A nanobody against the iron transporter FeoA

The target was FeoA from Pseudomonadota: MDMSRTVVPALDLVSLPRRQRATVAAIDWTRLAVPEARRLRELGFDEGVAVEVLHRASLGSGPIACRIGRMTVALRRAVAGAVHVAPATAE

The starting binder was a nanobody: QVQLQESGGGLVQPGGSLRLSCAASGSISSDDTVGWYRQAPGKQREPVAISLSGGRTKYAEPVKGRFTISRDNAQNKVYLQMNSLKPEDTAVYYCWLFSRARRTLSWGQGTQVTVSS

Computed backbone of the complex, before any changes:
């Protein structure tokens, strides 16, 4: 069986390059405490929603600022790591 | 691992219809998310349609009411029915699949759709 190089491990919001547009493909709700899951839903995170990472406060440690719809929100990295995305383009 | 291959693209006149197919080499589960992106010449790839876990669908504003995503999980296929085509729909169309069980994202190679007189 021939394996395609177009099959990759899922990308999450922590790993999404800055300013790259993406679509939320899945949210791993089981990784989130109830208040975290509720906050994500109140902020508008759901499968199929457009998202983009705008800024990281510091390398590997700080919160992630992202755009969801017309809002800019900050997420703890643990929360952002539960959000899997289909990026629009690699560059 | 799931490989994807699109087909059904081609040249069509404005107002015409095309049905794109995306064949998956492996199983598509009902809790997987599948979608279509497109890339027009000189533009970034943009979302078109998505079939969510549980069968809900969402569409980009320019295609709402004209395009319909569907899937046949028994045959491992995803479809994009494109009606009332316009020249601005000209693009390479890519299907993608997020496999929840495998935690992988698969992309197809793309199929060209050209809408021109």
């Amino acid at each position: 069986m021939d394996m395609s190089r177009t099959v990759v491990p899922a990308l999450d919001l922590v790993s999404l390059p800055r300013r790259q547009r993406a679509t939320v493909a899945a949210i791993d709700w089981t990784r989130l405490a109830v208040p975290e899951a509720r906050r994500l839903r109140e902020l508008g995170f759901d499968e199929g929603v457009a998202v983009e990472v705008l800024h990281r406060a510091s390398l590997g440690s700080g919160p992630i600022a992202c755009r969801i719809g017309r809002m800019t929100v900050a997420l703890r990295r643990a929360v952002a790591g539960a959000v899997h995305v289909a990026p629009a383009t690699a560059e | 691992q799931v490989q994807l291959q699109e087909s059904g693209g081609g040249l069509v006149q404005p107002g015409g219809s095309l049905r794109l197919s995306c064949a998956a080499s492996g199983s598509i589960s009902s809790d997987d998310t599948v979608g279509w992106y497109r890339q027009a010449p000189g533009k970034q790839r943009e979302p078109v349609a998505i079939s969510l876990s549980g069968g809900r669908t969402k569409y980009a504003e320019p295609v709402k009411g004209r395009f319909t995503i569907s899937r046949d999980n028994a045959q491992n296929k995803v479809y994009l029915q494109m009606n009332s085509l316009k020249p601005e729909d000209t693009a390479v169309y890519y299907c993608w699949l997020f496999s929840r069980a495998r935690r992988t994202l698969s992309w197809g190679q793309g199929t060209q759709v050209t809408v021109s007189s």

The site combined strand surfaces (target residues 6–9, 22–27 and 84–87), offering small nonpolar side chains and backbone groups, with acidic loop residues Asp28, Asp46 and Glu47. Numbering runs sequentially along each chain, and all replacements were in the binder. Every structure and outcome here was computed, and nothing was measured.

The first variant, Thr33 to Met in CDR1 with Leu52 to Arg in CDR2, ranked far worse than the starting design. Thr33 had hydrogen-bonded to the backbone of target Ala25, and Leu52 had rested against target Glu47. The longer side chains may have crowded the site, but no reliable complex emerged.

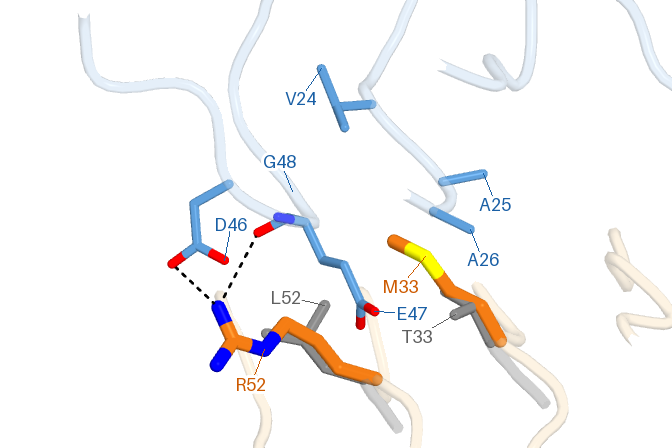
Thr33 to Met and Leu52 to Arg near target Ala25 and Glu47, with old side chains gray, new ones orange and target residues blue. The close-ups each come from a single predicted structure, whose polar contacts are dashed; some don't hold up in repeat predictions, and the text doesn't count them.

Ile50 to Thr in CDR2 with Phe98 to Tyr in CDR3 left the ranking about level. Thr50 still touched target Gly48. Tyr98 kept the ring's packing on target Ala10, Ala25, Ala26 and His84, and its hydroxyl bonded to His84 without evident net benefit.

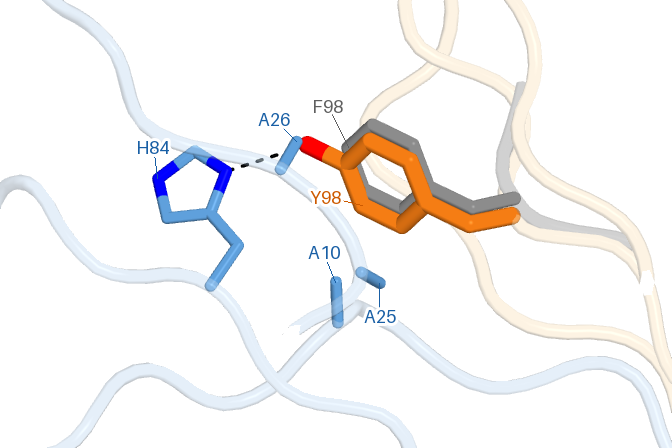
Phe98 to Tyr with target Ala10, Ala25, Ala26 and His84.

Ile50 to Thr with Arg103 to Lys in CDR3 came out ahead in the prediction and became the working design. Thr50 now touched target Thr89. Lys103 kept the backbone bond to target Ala10 and packed on His84. Arginine's salt bridge to target Asp28 disappeared in this model, but so did its closeness to the like-charged Arg31, a possible relief.

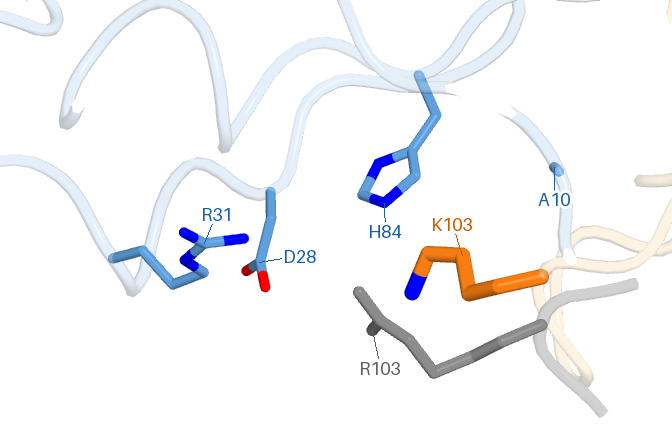
Arg103 to Lys with target Ala10, Asp28, Arg31 and His84.

Ser53 to Ala in CDR2 with Ser106 to Leu in CDR3 was predicted to weaken binding greatly. Leu106 gained packing on target Val7, but Ala53 lost serine's hydrogen bonds to target Glu47, and binder Trp107 lost its backbone bond to target Thr6. Packing apparently could not repay those losses.

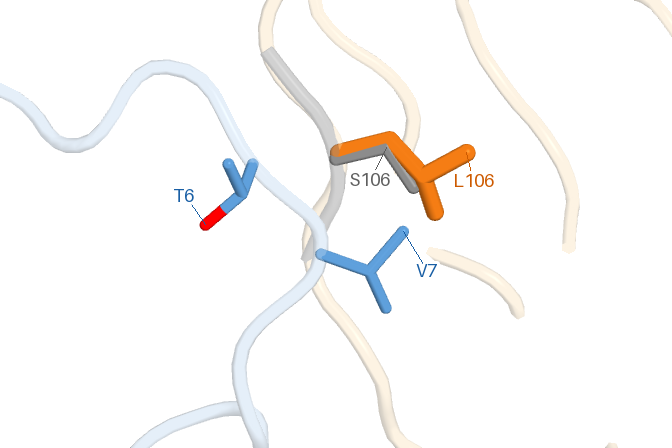
Ser106 to Leu beside target Thr6 and Val7.

With Thr33 to Ala and Ser53 to Tyr, the binder was far less likely to bind, by the model. Both original residues hydrogen-bonded to target Glu47 in the working design. Alanine has no hydroxyl and tyrosine holds its own much farther out, which may explain why no dependable pose was found.

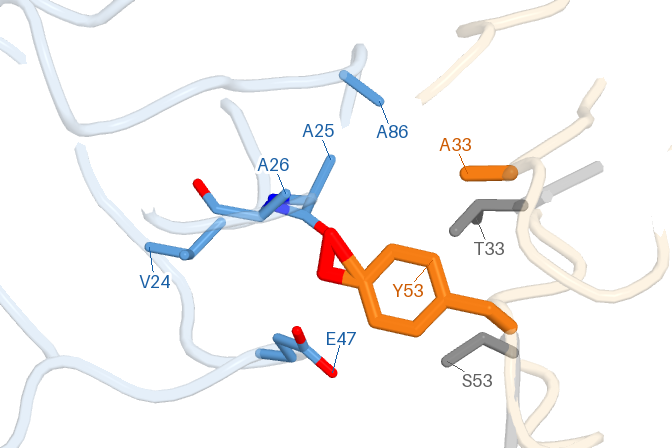
Ser53 to Tyr and Thr33 to Ala near target Ala25 and Glu47.

Trp96 to Ile and Thr104 to Met, both in CDR3, together ranked far worse. Trp96 had covered target Ala86 and Pro87, while Thr104 lay against target Val7 and Val8. The model could not place this binder with confidence, perhaps for want of the broad indole ring.

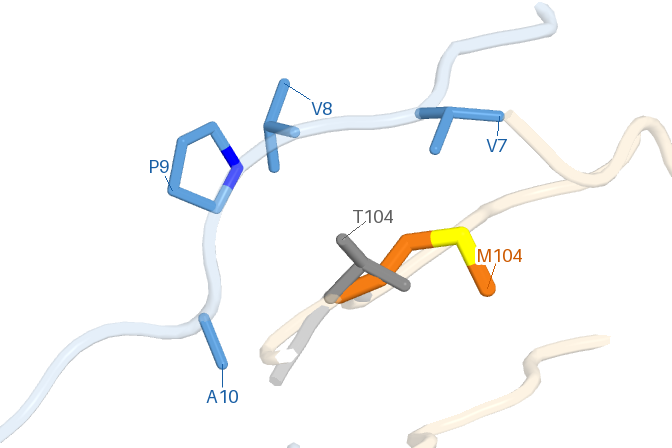
Thr104 to Met, laid onto the earlier pose, beside target Val7 and Val8.

Trp96 to Leu with Arg100 to Pro, also in CDR3, fell far behind in the prediction. The complex was again uncertain. Besides losing the indole, the binder gave up Arg100's salt bridge to target Glu47 and hydrogen bond to the Ala25 backbone, which proline cannot supply.

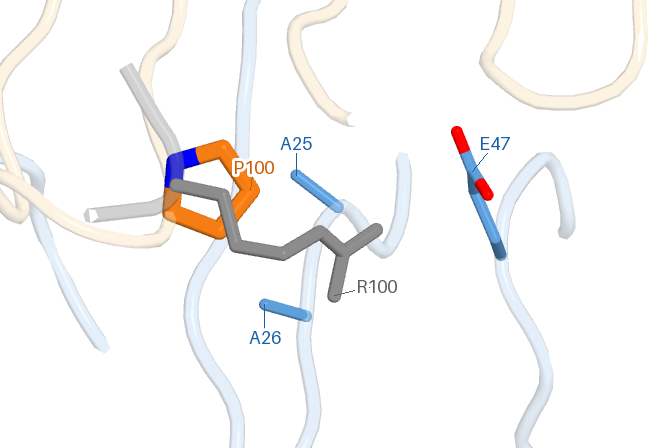
Arg100 to Pro, laid onto the earlier pose, near target Ala25, Ala26 and Glu47.

Leu52 to Gly with Ser99 to Asn in CDR3 was predicted to strengthen binding, and both were carried forward. Gly52 only grazed target Glu47, and position 99 had no lasting contact before or after. However, binder Thr33 regained packing on target Ala25, and framework Tyr37 regained packing and a backbone bond at target Thr23. Removing bulk may have let the binder settle better.

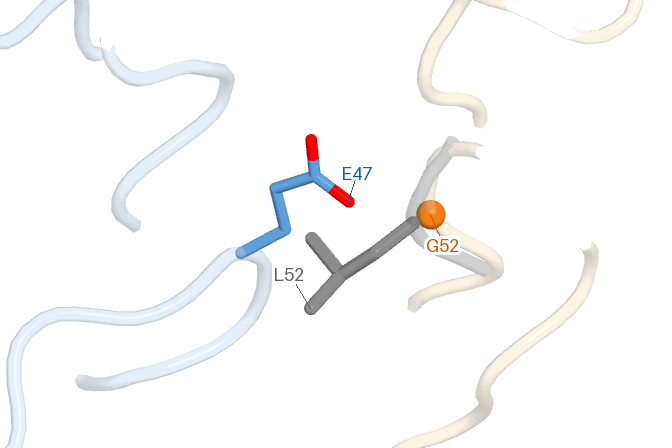
Leu52 to Gly beside target Glu47, with the old binder laid onto the new pose.

Thr33 to Ile with Ser53 to Arg ranked far worse than this new working design. Ile33 packed on target Ala25 but could not bond to its backbone, and Arg53 traded serine's hydrogen bonds to target Glu47 for a salt bridge. Short, well-placed hydroxyls seemed to matter more than added charge.

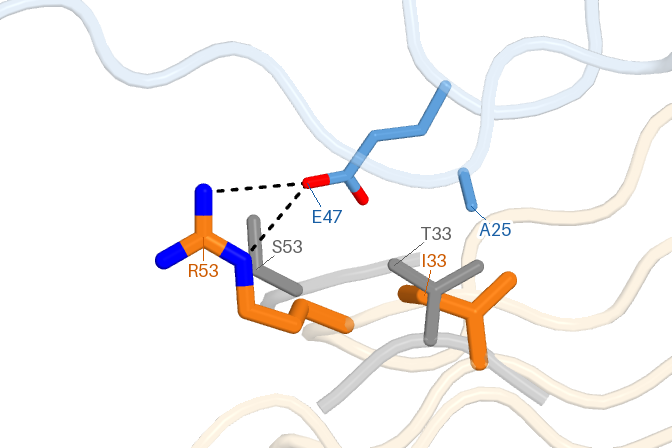
Thr33 to Ile and Ser53 to Arg with target Ala25 and Glu47.

Gly52 to Arg with Lys103 to Asp was predicted to weaken binding sharply. Arg52 reached target Asp46 and the Glu47 backbone, but binder Lys58 lost those same bonds, suggesting mere displacement. Asp103 forfeited the salt bridge that lysine by then made with target Asp28, leaving an acid near an acid.

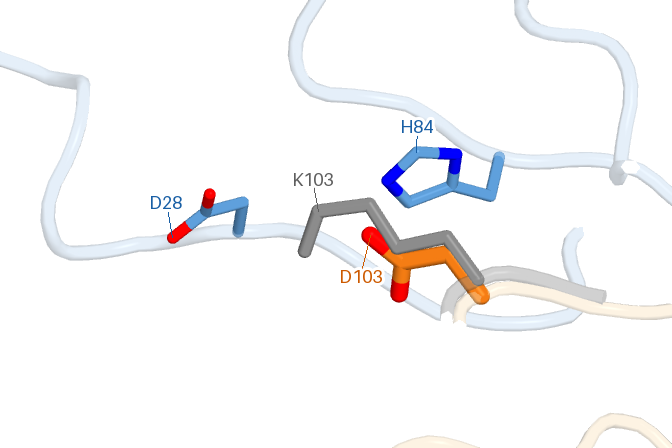
Lys103 to Asp with target Asp28 and His84.

Arg56 to Thr in CDR2 with Leu105 to Thr in CDR3 made binding much less likely, by the model. Arg56 had paired with target Asp46, while Leu105 bonded backbone to backbone with target Val8 and packed on Ala10 and Ala86. Threonine offers neither the charge nor the nonpolar reach, and no convincing pose remained.

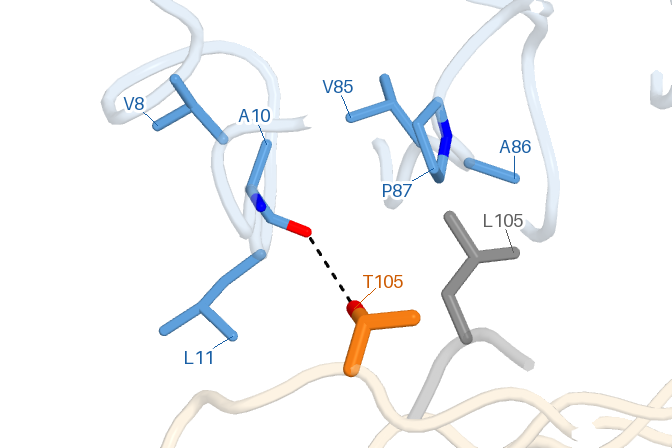
Leu105 to Thr among target Val8, Ala10 and Ala86.

Asp31 to Ser in CDR1 with Gly52 to Ser made no appreciable difference to the ranking, and the working design stood. Position 31 had no persistent contact either way. Ser52 leaned on target Glu47, where a small side chain was apparently tolerated.

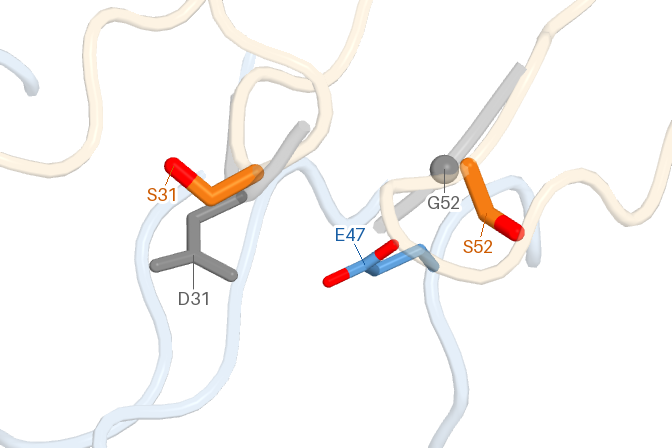
Gly52 to Ser and Asp31 to Ser, with target Glu47.

Asp31 to Ser with Arg102 to Asp in CDR3 ranked better and became the working design. Neither position touched the target consistently, before or after, so the contacts did not explain the gain.

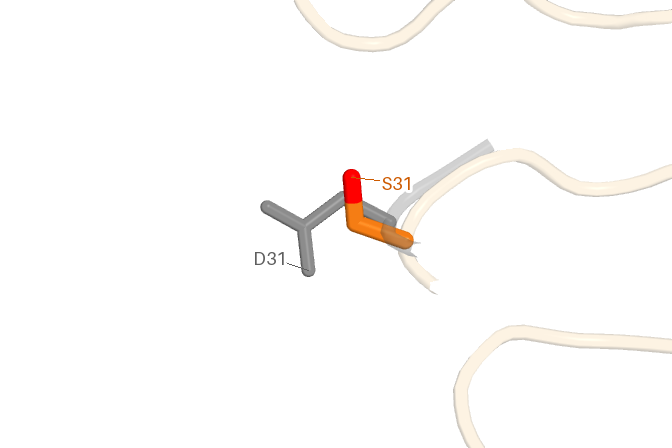
Asp31 to Ser, with no target residue close enough to draw.

Arg100 to Leu with Leu105 to Ile came out behind in the prediction. Ile105 preserved leucine's contacts, whereas Leu100 lost the salt bridge to target Glu47 and a hydrogen bond to the Ile27 backbone. The missing arginine was therefore the likelier cause.

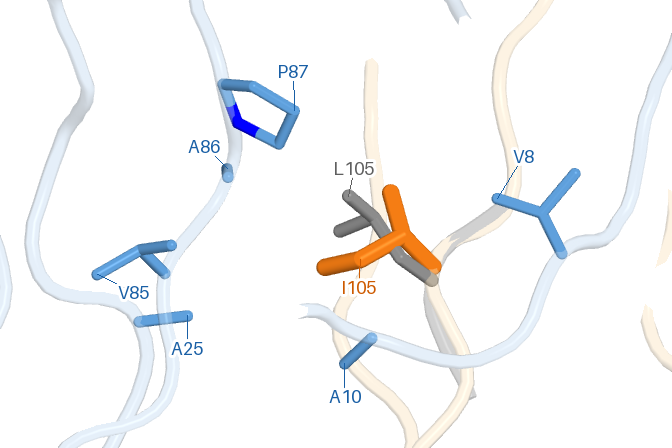
Leu105 to Ile among target Val8, Ala10 and Ala86.

Lys58 to Tyr in CDR2 with Ser106 to Leu ranked worse. Tyr58 lay along the target's acidic loop and hydrogen-bonded to Asp46, but lacked lysine's salt bridge there and its bond to the Glu47 backbone. Leu106 again packed on target Val7. A neutral ring seemed a poor substitute for positive charge.

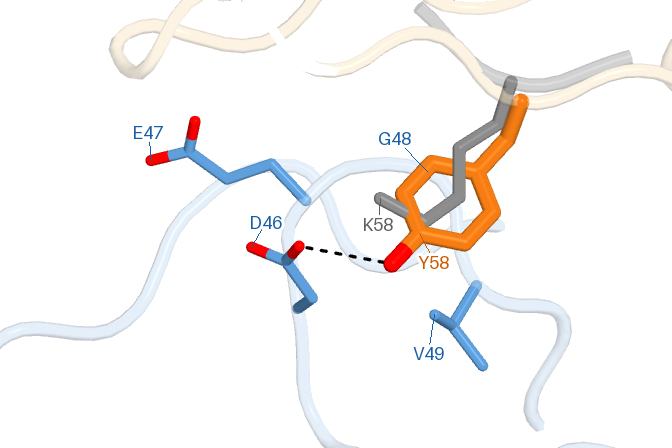
Lys58 to Tyr with target Asp46, Glu47, Gly48 and Val49.

For Gly52 to Leu with Leu105 to Phe, the model made binding far less likely. Leu52 packed on target Glu47, and Phe105 extended its contacts to target Ala25, Val85 and Pro87. Yet binder Trp96 left target Ala25, and Lys58 lost its bond to the target's Glu47 backbone, so the extra bulk probably displaced neighbours.

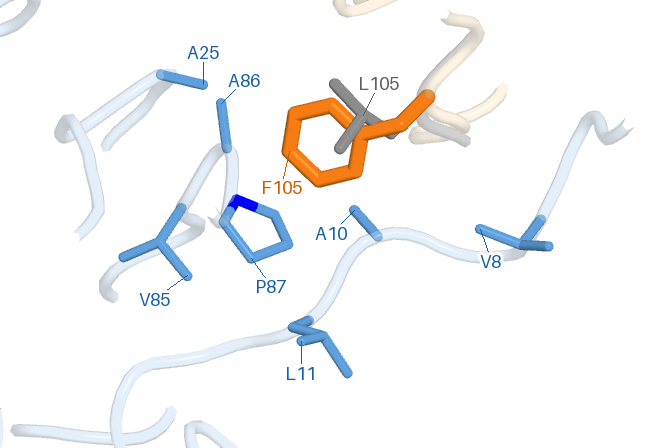
Leu105 to Phe among target Ala10, Ala25, Val85, Ala86 and Pro87.

Ser53 to Phe with Arg56 to Lys was predicted to weaken binding. Lys56 maintained the salt bridge to target Asp46, but Phe53 scarcely reached target Glu47, which pointed again to serine's lost hydrogen bonds.

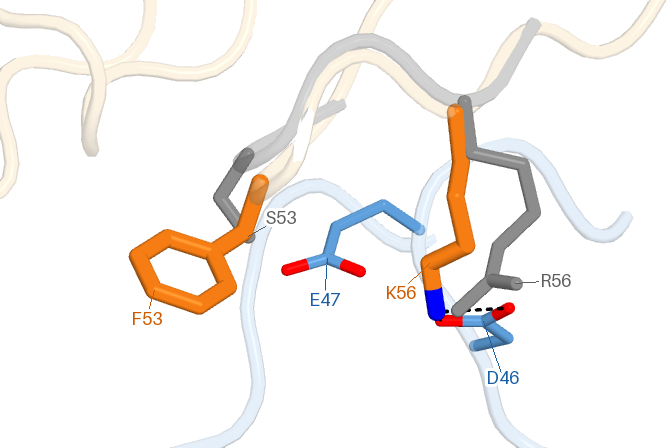
Arg56 to Lys and Ser53 to Phe beside target Asp46 and Glu47.

Thr33 to Tyr with Lys103 to Phe ranked far worse. The binder took a different pose. Tyr33 hydrogen-bonded to target Glu47 instead of the Ala25 backbone, and Phe103 packed around target Asp28 without the salt bridge or the backbone bond to Ala10. The rings apparently did not fit the earlier arrangement.

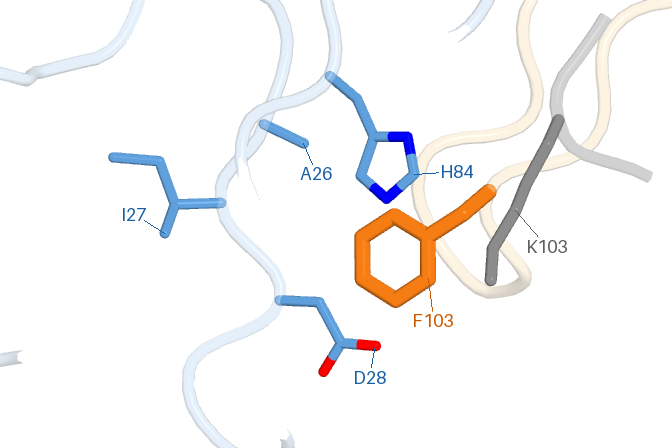
Lys103 to Phe with target Ala26, Ile27, Asp28 and His84.

Phe98 to Trp with Leu105 to Ser came out far behind in the prediction. Ser105 kept the backbone bond to target Val8 but shed the packing on Ala10 and Ala86. Trp98 also left target Ala10, so that nonpolar patch was probably poorly covered.

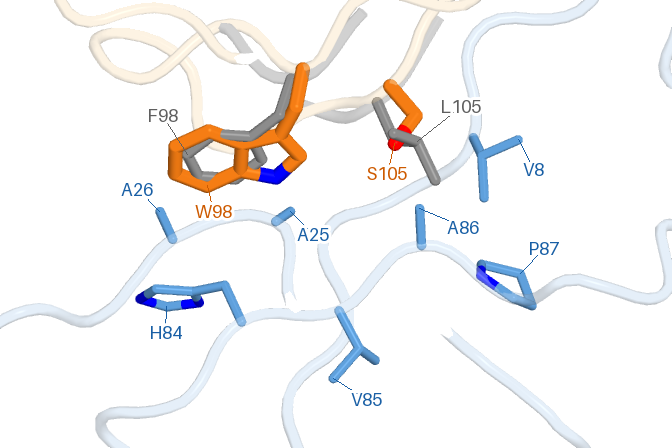
Leu105 to Ser and Phe98 to Trp with target Val8, Ala25, His84 and Ala86.

The best design carried Ser31, Thr50, Gly52, Asn99, Asp102 and Lys103, and ranked far better than the start, with a confidently predicted interface: QVQLQESGGGLVQPGGSLRLSCAASGSISSSDTVGWYRQAPGKQREPVATSGSGGRTKYAEPVKGRFTISRDNAQNKVYLQMNSLKPEDTAVYYCWLFNRADKTLSWGQGTQVTVSS

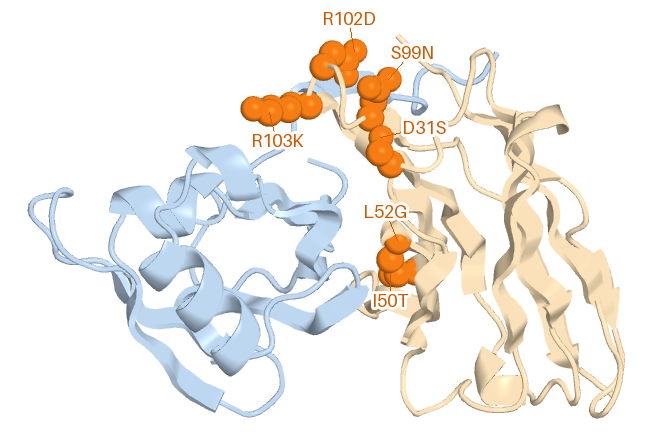
The final complex, with the target pale blue, the binder pale orange and side chains differing from the start as orange spheres.

Because replacements came in pairs, preferences at single positions remained inferences. Over the target's strands, the predictions favored broad aromatic cover from binder Trp96, Phe or Tyr at 98, and the unvaried Tyr37, with a medium aliphatic residue, preferably Leu, at 105. Backbone bonds from binder residues 103, 105 and 107 to target Ala10, Val8 and Thr6 held the edge of the interface.

Toward the target's acids, they favored positive binder residues: Arg56 and Lys58 for Asp46, Arg100 for Glu47 and Lys103 for Asp28. They also favored short hydroxyl side chains, Thr33 for the target's Ala25 backbone and Ser53 for its Glu47, with Gly or Ser at 52. They disfavored bulk at 33, 52 and 53, a smaller residue at 96, polar or aromatic residues at 105, and trading established salt bridges or hydrogen bonds for extra packing.